The target is a lysozyme from Flavobacteriales, possibly one domain of the full protein. The site is a mostly helical surface bordered by a lysine-rich loop, and the binder is an antibody Fv.

Target sequence: MTISEYGLMFIRKWEGFRAKPYIDSSGMATIGYGFTFYPNGTKVTMQDKPISQREGIRIFKIIVKNYEKAVNKLIKVPISQNQFDALVSLCYNIGVGNFQKSALVSLVNKNPNSPEIANEFQKFVFANGKKLQGLVNRRADEARLYFEKTKKKVPMLIIATLVGLAGYFIYKRNKERRTK

Starting Fv: VH: DVQLQESGPSLVKPSQTLSLTCSVTGDLPSIVLLSWIRKFPGNRLEYMGYVLLSGSTTYNPSLKSRISITRDTSKNQYYLDLNSVTTEDTATYYCANYLFSYWGQGTLVTVSA VL: DIVLTQSPATLSVTPGNSVSLSCRASQSVGFDLHWYQQKSHESPRLLIKYIKFRDSGIPSRFRGRGRGTRFRLSINSVETEDFGMYFCQQSRSNPWTFGGGTKLEIK

The two are predicted to dock like this:
């Protein structure tokens, strides 16, 4: 699976954009939408030049693929697009290692619709031993996204097929009426 | 699907406590945050506060001294208590989830002597 | 509190025409701007979340745009079921606040 356009916006909203390098709460030099490394693998440093928001978005779209890959690897059951986007957002924020170790991954693999999954999101609200209201709010929004119902519980490929099939039937029916 | 339904008295006297219940049925995991919103005469909407699954609350500061939002997980019910009401508290009261994609039907509460 | 100012207060339109509703915030709300519709005797309905993303089941004729403090809801080819009240709402800062609304009515 790949993250949706909504999922990309969702992560950027919660990460925020910083044009200039800064030290994050863990002591890591950080820039853009929470990057500690660039796509080529080099570390962010406090001496790095500012980046534009457009460059930040370009880098973000590359870097997020690592987290898509991690979620695809670790989740062994079918999940919805909203569920995938929420898990990628959490994985992006807490890191692949913490995501992999989480009871949330085990619970999703056992039952991706388990009500307890909402509570598992709420466990990731600490930074440096402090509960942060910003993380509490993000985890609530990620859990909301995870359980959000859509009329298109049908995968995107299936939706495109159904639309194409419907168009073919309408075309075919119109042709038949004209020959009668 | 998730269904929300408000219940409680339709008439409350000034200085009393307005108490409402939001009953939740259906897909309970879709309710990760339960909010209370009210609509005054004249179509003005006011967000009152919310409670998270953890029990943590956040209130509109204008109501903080008078409002309490609580939950009973065993009954799938959420409660609004608004103390010391006046006629200014006359409104239609709604419960809703986060981002307000699910709303109850609303219940009109009149505060009158 | 972040004040959301909606204009016009009332907008009269003939079905089939397109309209644009304005919402202005007293300070930046980032992406945290949402749009609701409320018809007579109904509960509000979420239309657009996070500026531009339609909620499930919302027709594509509803489109949101904007940034920072200035936002618009567009309705292309207004249908008779679209008449009613429209509210913007911000979830950036507590307390979350709603705009005063725009009434969309038949011309």
């Amino acid at each position: 699976m790949t993250i949706s356009e909504y999922g990309l916006m969702f992560i950027r909203k919660w990460e925020g954009f910083r044009a200039k390098p800064y030290i994050d709460s863990s002591g890591m030099a950080t820039i853009g939408y929470g990057f500690t490394f660039y796509p080529n693998g080099t570390k962010v440093t406090m001496q790095d030049k500012p980046i534009s928001q457009r460059e930040g978005i370009r880098i973000f779209k590359i870097i997020v693929k690592n987290y898509e890959k991690a979620v695809n690897k670790l989740i062994k059951v079918p999940i919805s697009q909203n569920q995938f986007d929420a898990l990628v957002s959490l994985c992006y924020n807490i890191g692949v290692g913490n995501f992999q170790k989480s009871a949330l991954v085990s619970l999703v693999n056992k039952n991706p619709n388990s009500p307890e999954i909402a509570n598992e999101f709420q466990k990731f609200v600490f930074a440096n031993g402090k509960k942060l209201q910003g993380l509490v709010n993000r985890r609530a929004d990620e859990a909301r996204l995870y359980f959000e119902k859509t009329k298109k519980k049908v995968p995107m490929l299936i939706i495109a097929t159904l639309v194409g099939l419907a168009g073919y039937f309408i075309y075919k029916r119109n042709k038949e009426r004209r020959t009668k | 699907d998730v269904q929300l339904q408000e219940s409680g008295p339709s008439l409350v006297k000034p200085s009393q406590t307005l108490s409402l219940t939001c009953s939740v049925t259906g897909d309970l995991p879709s309710i990760v945050l339960l909010s209370w919103i009210r609509k005054f005469p004249g179509n003005r909407l006011e967000y009152m506060g919310y409670v998270l699954l953890s029990g943590s609350t956040t209130y509109n500061p204008s109501l903080k001294s008078r409002i309490s939002i609580t939950r009973d997980t065993s009954k799938n019910q959420y409660y609004l208590d608004l103390n010391s009401v006046t006629t200014e508290d006359t409104a239609t009261y709604y419960c809703a989830n986060y981002l307000f994609s699910y709303w109850g039907q609303g219940t009109l509460v009149t505060v009158s002597a | 509190d972040i004040v959301l100012t909606q204009s016009p207060a009332t907008l009269s339109v003939t079905p089939g025409n397109s309209v644009s509703l304005s919402c202005r915030a007293s300070q930046s709300v980032g992406f945290d701007l949402h749009w609701y519709q409320q018809k007579s005797h109904e509960s509000p309905r979420l239309l657009i979340k996070y500026i531009k993303f339609r909620d499930s089941g919302i027709p594509s004729r509803f489109r949101g745009r904007g940034r920072g403090t200035r936002f618009r809801l567009s309705i292309n080819s207004v249908e008779t079921e679209d008449f009613g009240m429209y509210f913007c709402q911000q979830s950036r800062s507590n307390p979350w606040t709603f705009g005063g609304g725009t009434k969309l009515e038949i011309k």

However plausible, all structures and binding effects here are computed, not measured. H: and L: mark the binder's heavy and light chains, and unprefixed residues belong to the target. Numbering is sequential along each chain.

At the start, light-chain aromatics cover Tyr6, Met9 and Lys13, while the heavy chain meets Pro115 and the helix around Arg144. Each variant is built from and compared with the parent sequence, the best design so far.

## Variant 1

With H:D27Y/H:Y50W/L:F31N, computed binding goes down sharply. The swaps remove the H:Asp27 salt bridge to Lys149, enlarge a residue that grazes Gln133 and Asn137, and take the L:Phe31 ring off Met9 and Lys13. No reliable pose emerges, and the three effects cannot be separated.

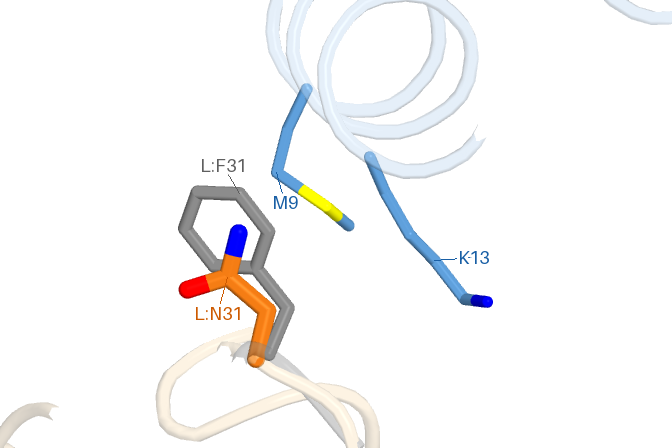
L:F31N is overlaid on the parent pose near Met9 and Lys13, with the old side chain gray, the new one orange and target residues blue. Only one of the repeated predictions is pictured each time, with dashes for its possible hydrogen bonds; the text counts only contacts that most of the models share.

## Variant 2

The predicted effect of L:K49W is strongly negative. This framework lysine rests against Tyr6 and pairs with Glu148, despite the like charge of nearby Arg144. Tryptophan leaves the Fv without a dependable pose, perhaps because it adds bulk and cannot form the salt bridge.

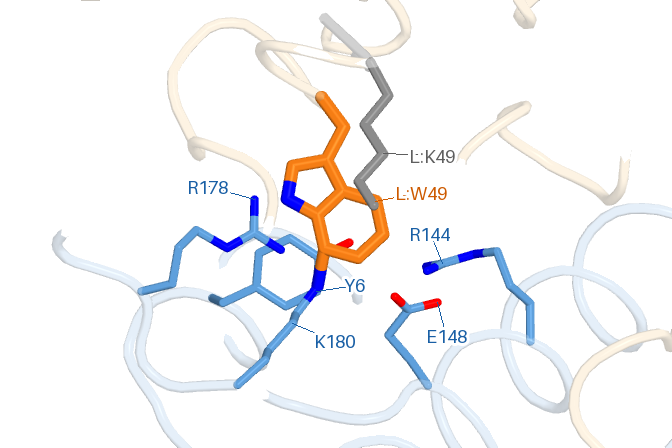
L:K49W is shown with Tyr6, Arg144 and Glu148.

## Variant 3

H:F100G is predicted to boost binding and enters the parent sequence. Neither residue at this CDR-H3 position holds a lasting contact with the target, so contacts do not explain the gain. Glycine may let the loop settle differently.

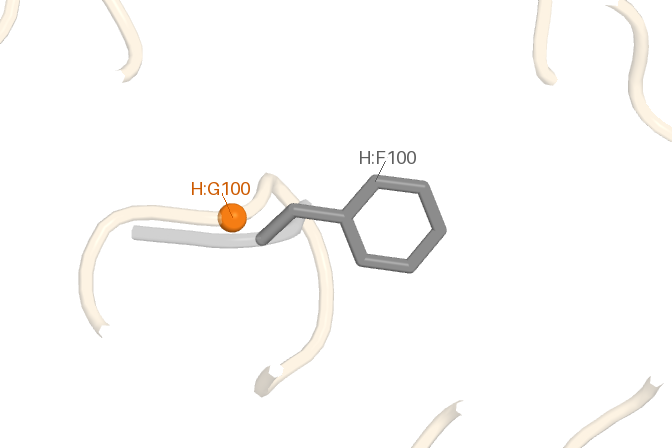
H:F100G is shown with no target residue close enough to draw.

## Variant 4

With L:Y50F the modelled interface improves, and the swap is kept. The CDR-L2 ring still lies against Tyr6, Met9 and Lys13 but loses its hydrogen bond to Asp141, while H:Val32 gains contact with Ala140. Ring packing seems to matter more here than the hydroxyl, whose bond may not repay the cost of shedding water.

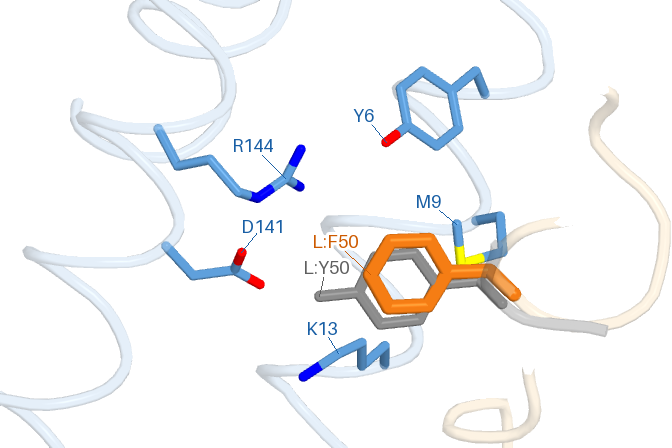
L:Y50F appears among Tyr6, Met9, Lys13, Asp141 and Arg144.

## Variant 5

H:L99Y leaves computed binding about level and is not adopted. In CDR-H3, tyrosine keeps leucine's contact with Arg144 and adds packing and a hydrogen bond to Asp141, which H:Tyr98 also now touches. Again, a bond to Asp141 brings no evident advantage.

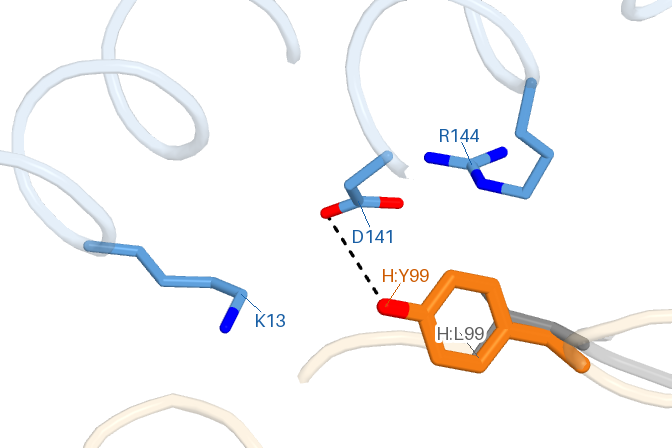
H:L99Y is drawn with Lys13, Asp141 and Arg144.

## Variant 6

L:S56N is predicted to diminish binding. The CDR-L2 serine has no consistent partner, whereas asparagine reaches Lys151 in the target loop. That added contact does not account for the decline, and serine stays.

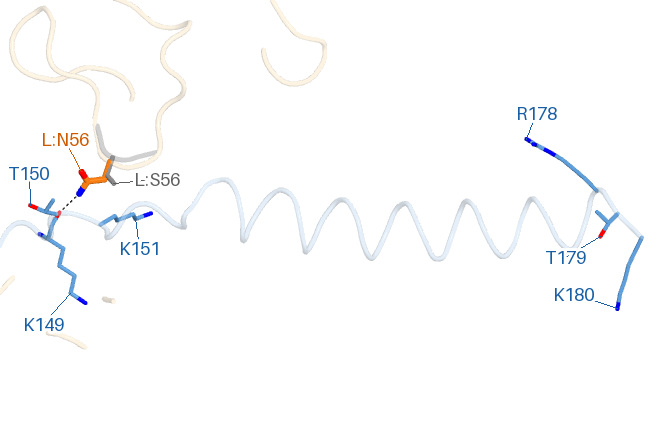
L:S56N is shown near Lys149, Thr150 and Lys151.

## Variant 7

The modelled interface deteriorates markedly with H:P29M. Methionine touches Pro115 and Phe147 just as proline does, but H:Val32 loses Ala140 and H:Leu53 loses Ala118. New contacts elsewhere with Thr150 and Lys151 do not compensate. Proline's rigidity may hold CDR-H1 in a shape that seats the heavy chain.

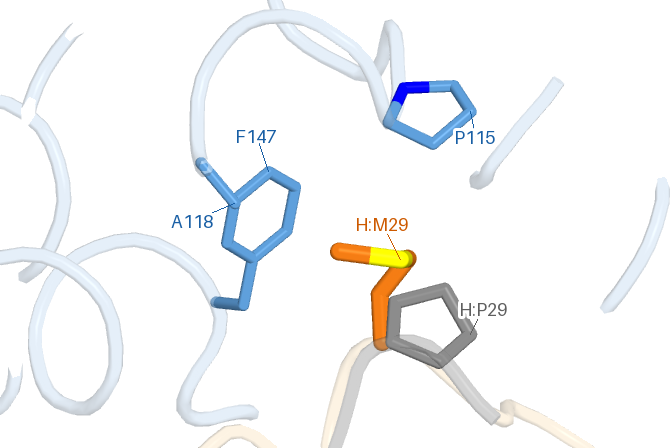
H:P29M appears with Pro115, Ala118 and Phe147.

## Variant 8

For H:L52K, the predicted effect is strongly negative. The CDR-H2 leucine sits against Ala140, while lysine instead hydrogen-bonds to Asn137. H:Val32 also leaves Ala140 and L:Phe31 leaves Arg12, though H:Tyr98 gains Asp141. An exposed polar bond is probably a poor exchange for covering the alanine's nonpolar surface.

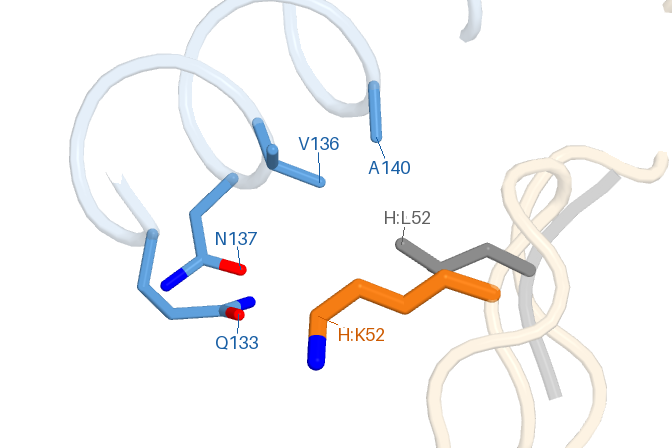
H:L52K is shown with Gln133, Val136, Asn137 and Ala140.

## Variant 9

H:L52Y/L:F31E/L:F53Y sends computed binding far down. H:Tyr52 trades Ala140 for Val136 and a hydrogen bond to Asn137. L:Glu31 keeps Met9 and Lys13 but loses Arg12, and L:Tyr53 keeps Tyr6 and Met9 but loses Glu5. Each swap gives up some original packing, so any could contribute.

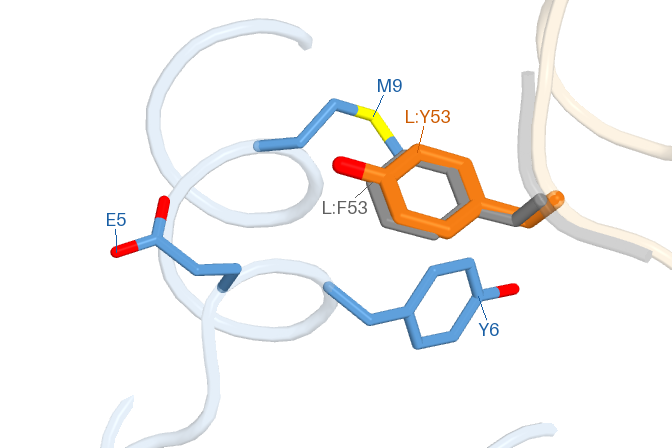
L:F53Y is drawn beside Glu5, Tyr6 and Met9.

## Variant 10

With H:L52A/L:F31N/L:K49R, the modelled interface deteriorates severely, and the Fv takes a different pose. H:Ala52 loses Ala140 and only brushes Gln122, while L:Asn31 replaces ring packing with a hydrogen bond to the Lys13 backbone. L:Arg49 leaves Tyr6 and Glu148 to lie against the like-charged Arg144. In this combination, keeping the positive charge does not preserve the salt bridge.

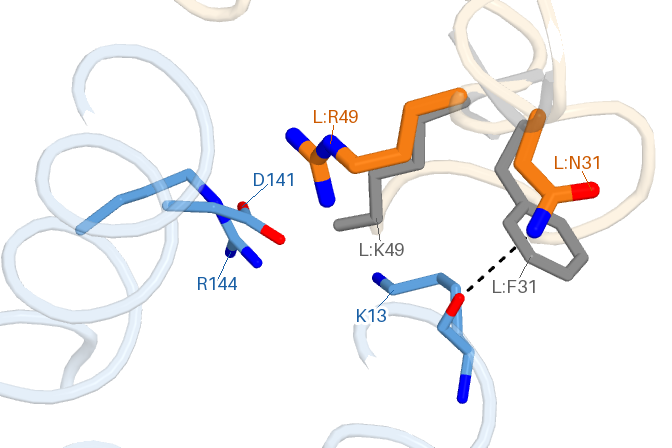
L:K49R/L:F31N appears with Lys13, Asp141 and Arg144, the parent overlaid on the new pose.

## Variant 11

H:V32W is predicted to diminish binding greatly. The CDR-H1 valine fits against Ala140, Ala143 and Arg144, and tryptophan exchanges Ala143 for packing and a hydrogen bond with Asp141. The pose moves, parting H:Leu52 from Ala140 and H:Leu53 from Ala118. The indole is probably too large for this close approach to the helix.

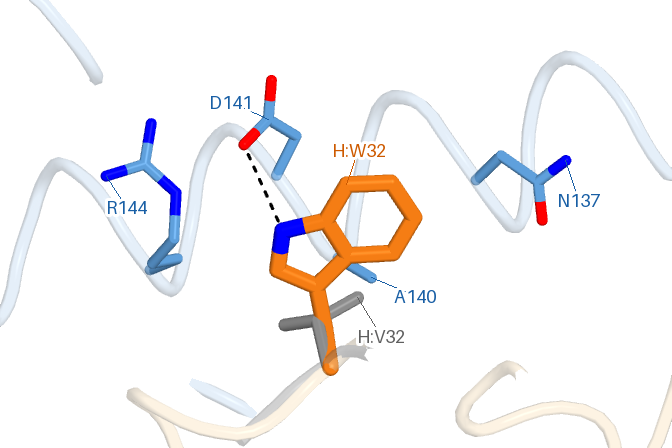
H:V32W is shown with Ala140, Asp141 and Arg144, the parent overlaid on the new pose.

## Variant 12

Computed binding goes down steeply with L:F31D. The CDR-L1 phenylalanine spans Met9, Arg12 and Lys13, whereas aspartate yields no trustworthy pose. An acid might seem suited to two basic neighbours, but arginine and lysine also have long hydrocarbon stems. With methionine, these likely form a surface better matched by a ring.

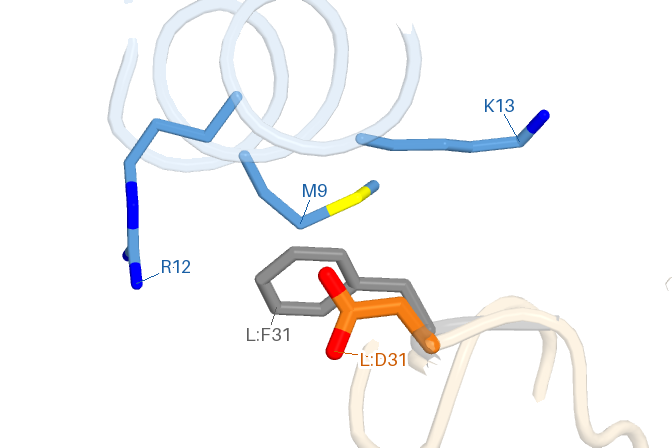
L:F31D is overlaid on the parent pose beside Met9, Arg12 and Lys13.

## Variant 13

The predicted effect of H:S30R/H:L99I/L:S56Y is positive, and all three swaps join the parent sequence. Where serine made only glancing contact, H:Arg30 hydrogen-bonds to the Phe147 backbone and leans on Lys149. H:Ile99 retains Arg144, and L:Tyr56 newly lies along Lys149, Thr150 and Lys151. The Lys149 salt bridge passes from H:Asp27 to H:Asp1, and H:Val32 loses Ala140. Broader coverage of the loop plausibly explains the gain, though no single swap can be credited.

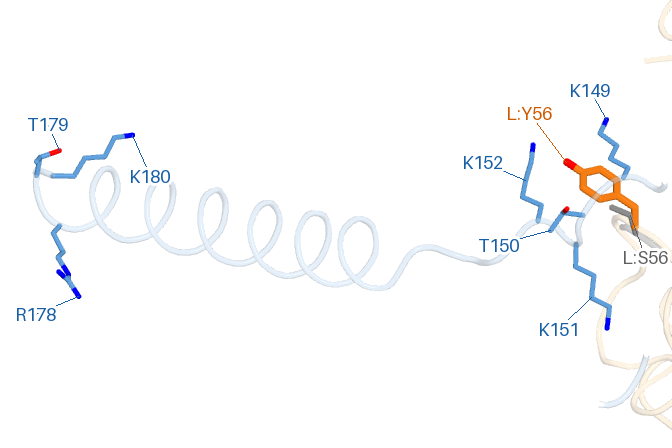
L:S56Y is drawn with Lys149, Thr150, Lys151 and Lys152.

## Variant 14

Under H:P29K/L:D32P/L:Y56N, the modelled interface deteriorates sharply. H:Lys29 still meets Pro115 and Phe147, but L:Pro32 forfeits the Lys13 salt bridge and merely skims Trp14. L:Asn56 gives up the loop packing for a faint touch on Glu148. The Fv shifts, gaining hydrogen bonds to Gln122 and Gln133, while L:Phe31 loses Met9 and Arg12 and H:Tyr98 loses Arg144. Which swap matters most is unresolved.

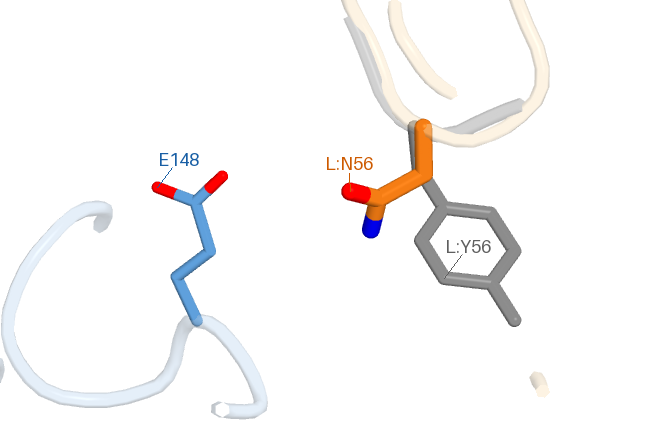
L:Y56N appears near Glu148, the parent overlaid on the new pose.

## Variant 15

L:F53L has a large negative predicted effect. The CDR-L2 phenylalanine covers Glu5, Tyr6 and Met9, but leucine holds none of them. In the shifted pose the heavy chain gains contacts with Gln122, Gln133 and Ala140, yet the H:Asp1 salt bridge breaks, H:Tyr98 leaves Arg144 and L:Phe31 leaves Met9. Hydrophobicity alone seems insufficient without the ring's reach and flat face.

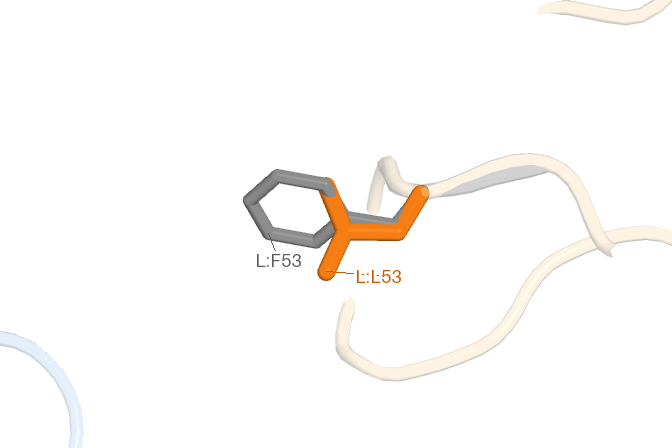
L:F53L is shown with the parent overlaid on the new pose and no target residue in drawing range.

## Variant 16

For L:R54Q, the predicted effect is essentially neutral, so arginine remains. Neither side chain steadily engages the target, which fits the tolerance of this CDR-L2 position.

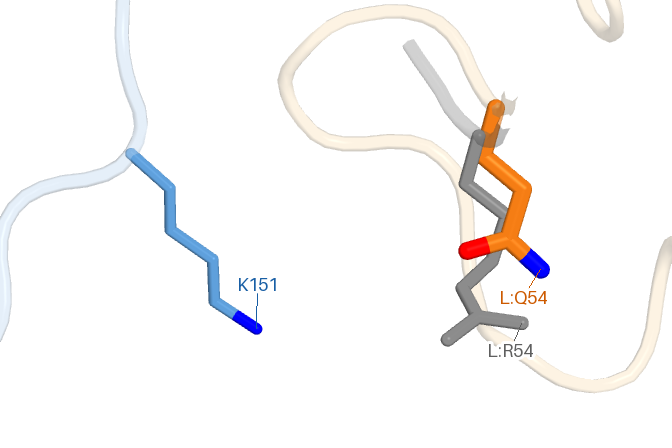
L:R54Q is drawn with Lys151.

## Variant 17

With L:Y56F, computed binding holds roughly steady, and the parent sequence keeps tyrosine. Phenylalanine covers the same Lys149, Thr150 and Lys151, and H:Arg30 adds packing against Phe147. The hydroxyl appears dispensable.

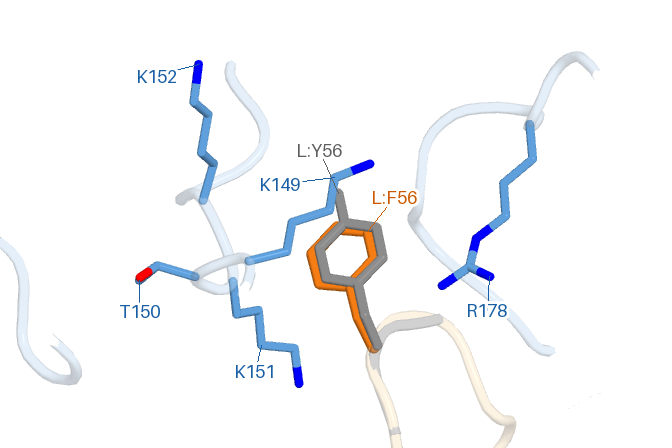
L:Y56F appears with Lys149, Thr150 and Lys151, the parent overlaid on the new pose.

## Final design and what the predictions favor

The best design is variant 13, carrying H:S30R/H:L99I/H:F100G/L:Y50F/L:S56Y. Its predicted binding is far better than that of the start, and its interface is modelled with confidence.

Final Fv: VH: DVQLQESGPSLVKPSQTLSLTCSVTGDLPRIVLLSWIRKFPGNRLEYMGYVLLSGSTTYNPSLKSRISITRDTSKNQYYLDLNSVTTEDTATYYCANYIGSYWGQGTLVTVSA VL: DIVLTQSPATLSVTPGNSVSLSCRASQSVGFDLHWYQQKSHESPRLLIKFIKFRDYGIPSRFRGRGRGTRFRLSINSVETEDFGMYFCQQSRSNPWTFGGGTKLEIK

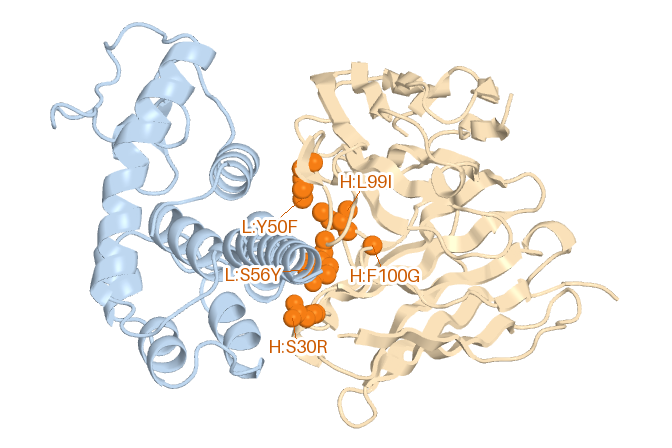
The whole final complex shows the target in pale blue, the binder in pale orange and side chains that differ from the start as orange spheres.

On the light chain, the predictions favor phenylalanines at L:31, L:50 and L:53 over the helix bearing Tyr6, Met9 and Lys13, flanked by salt bridges from L:Asp32 to Lys13 and from L:Lys49 to Glu148. At L:56, either tyrosine or phenylalanine suits the lysine-rich loop, while asparagine fares poorly.

On the heavy chain, they favor compact nonpolar residues: H:Pro29 against Pro115 and Phe147, H:Val32 against Ala143 and Arg144, and H:Leu52 against Ala140. H:Tyr98 and the more tolerant H:99 cover Arg144, with glycine preferred to phenylalanine at H:100. H:Arg30 and H:Asp1 engage the loop at Lys149, although their separate contributions are untested.

The models disfavor polar or aliphatic replacements for the light-chain rings, tryptophan at H:32 or L:49, and giving up established packing for a hydrogen bond to Asn137 or Asp141.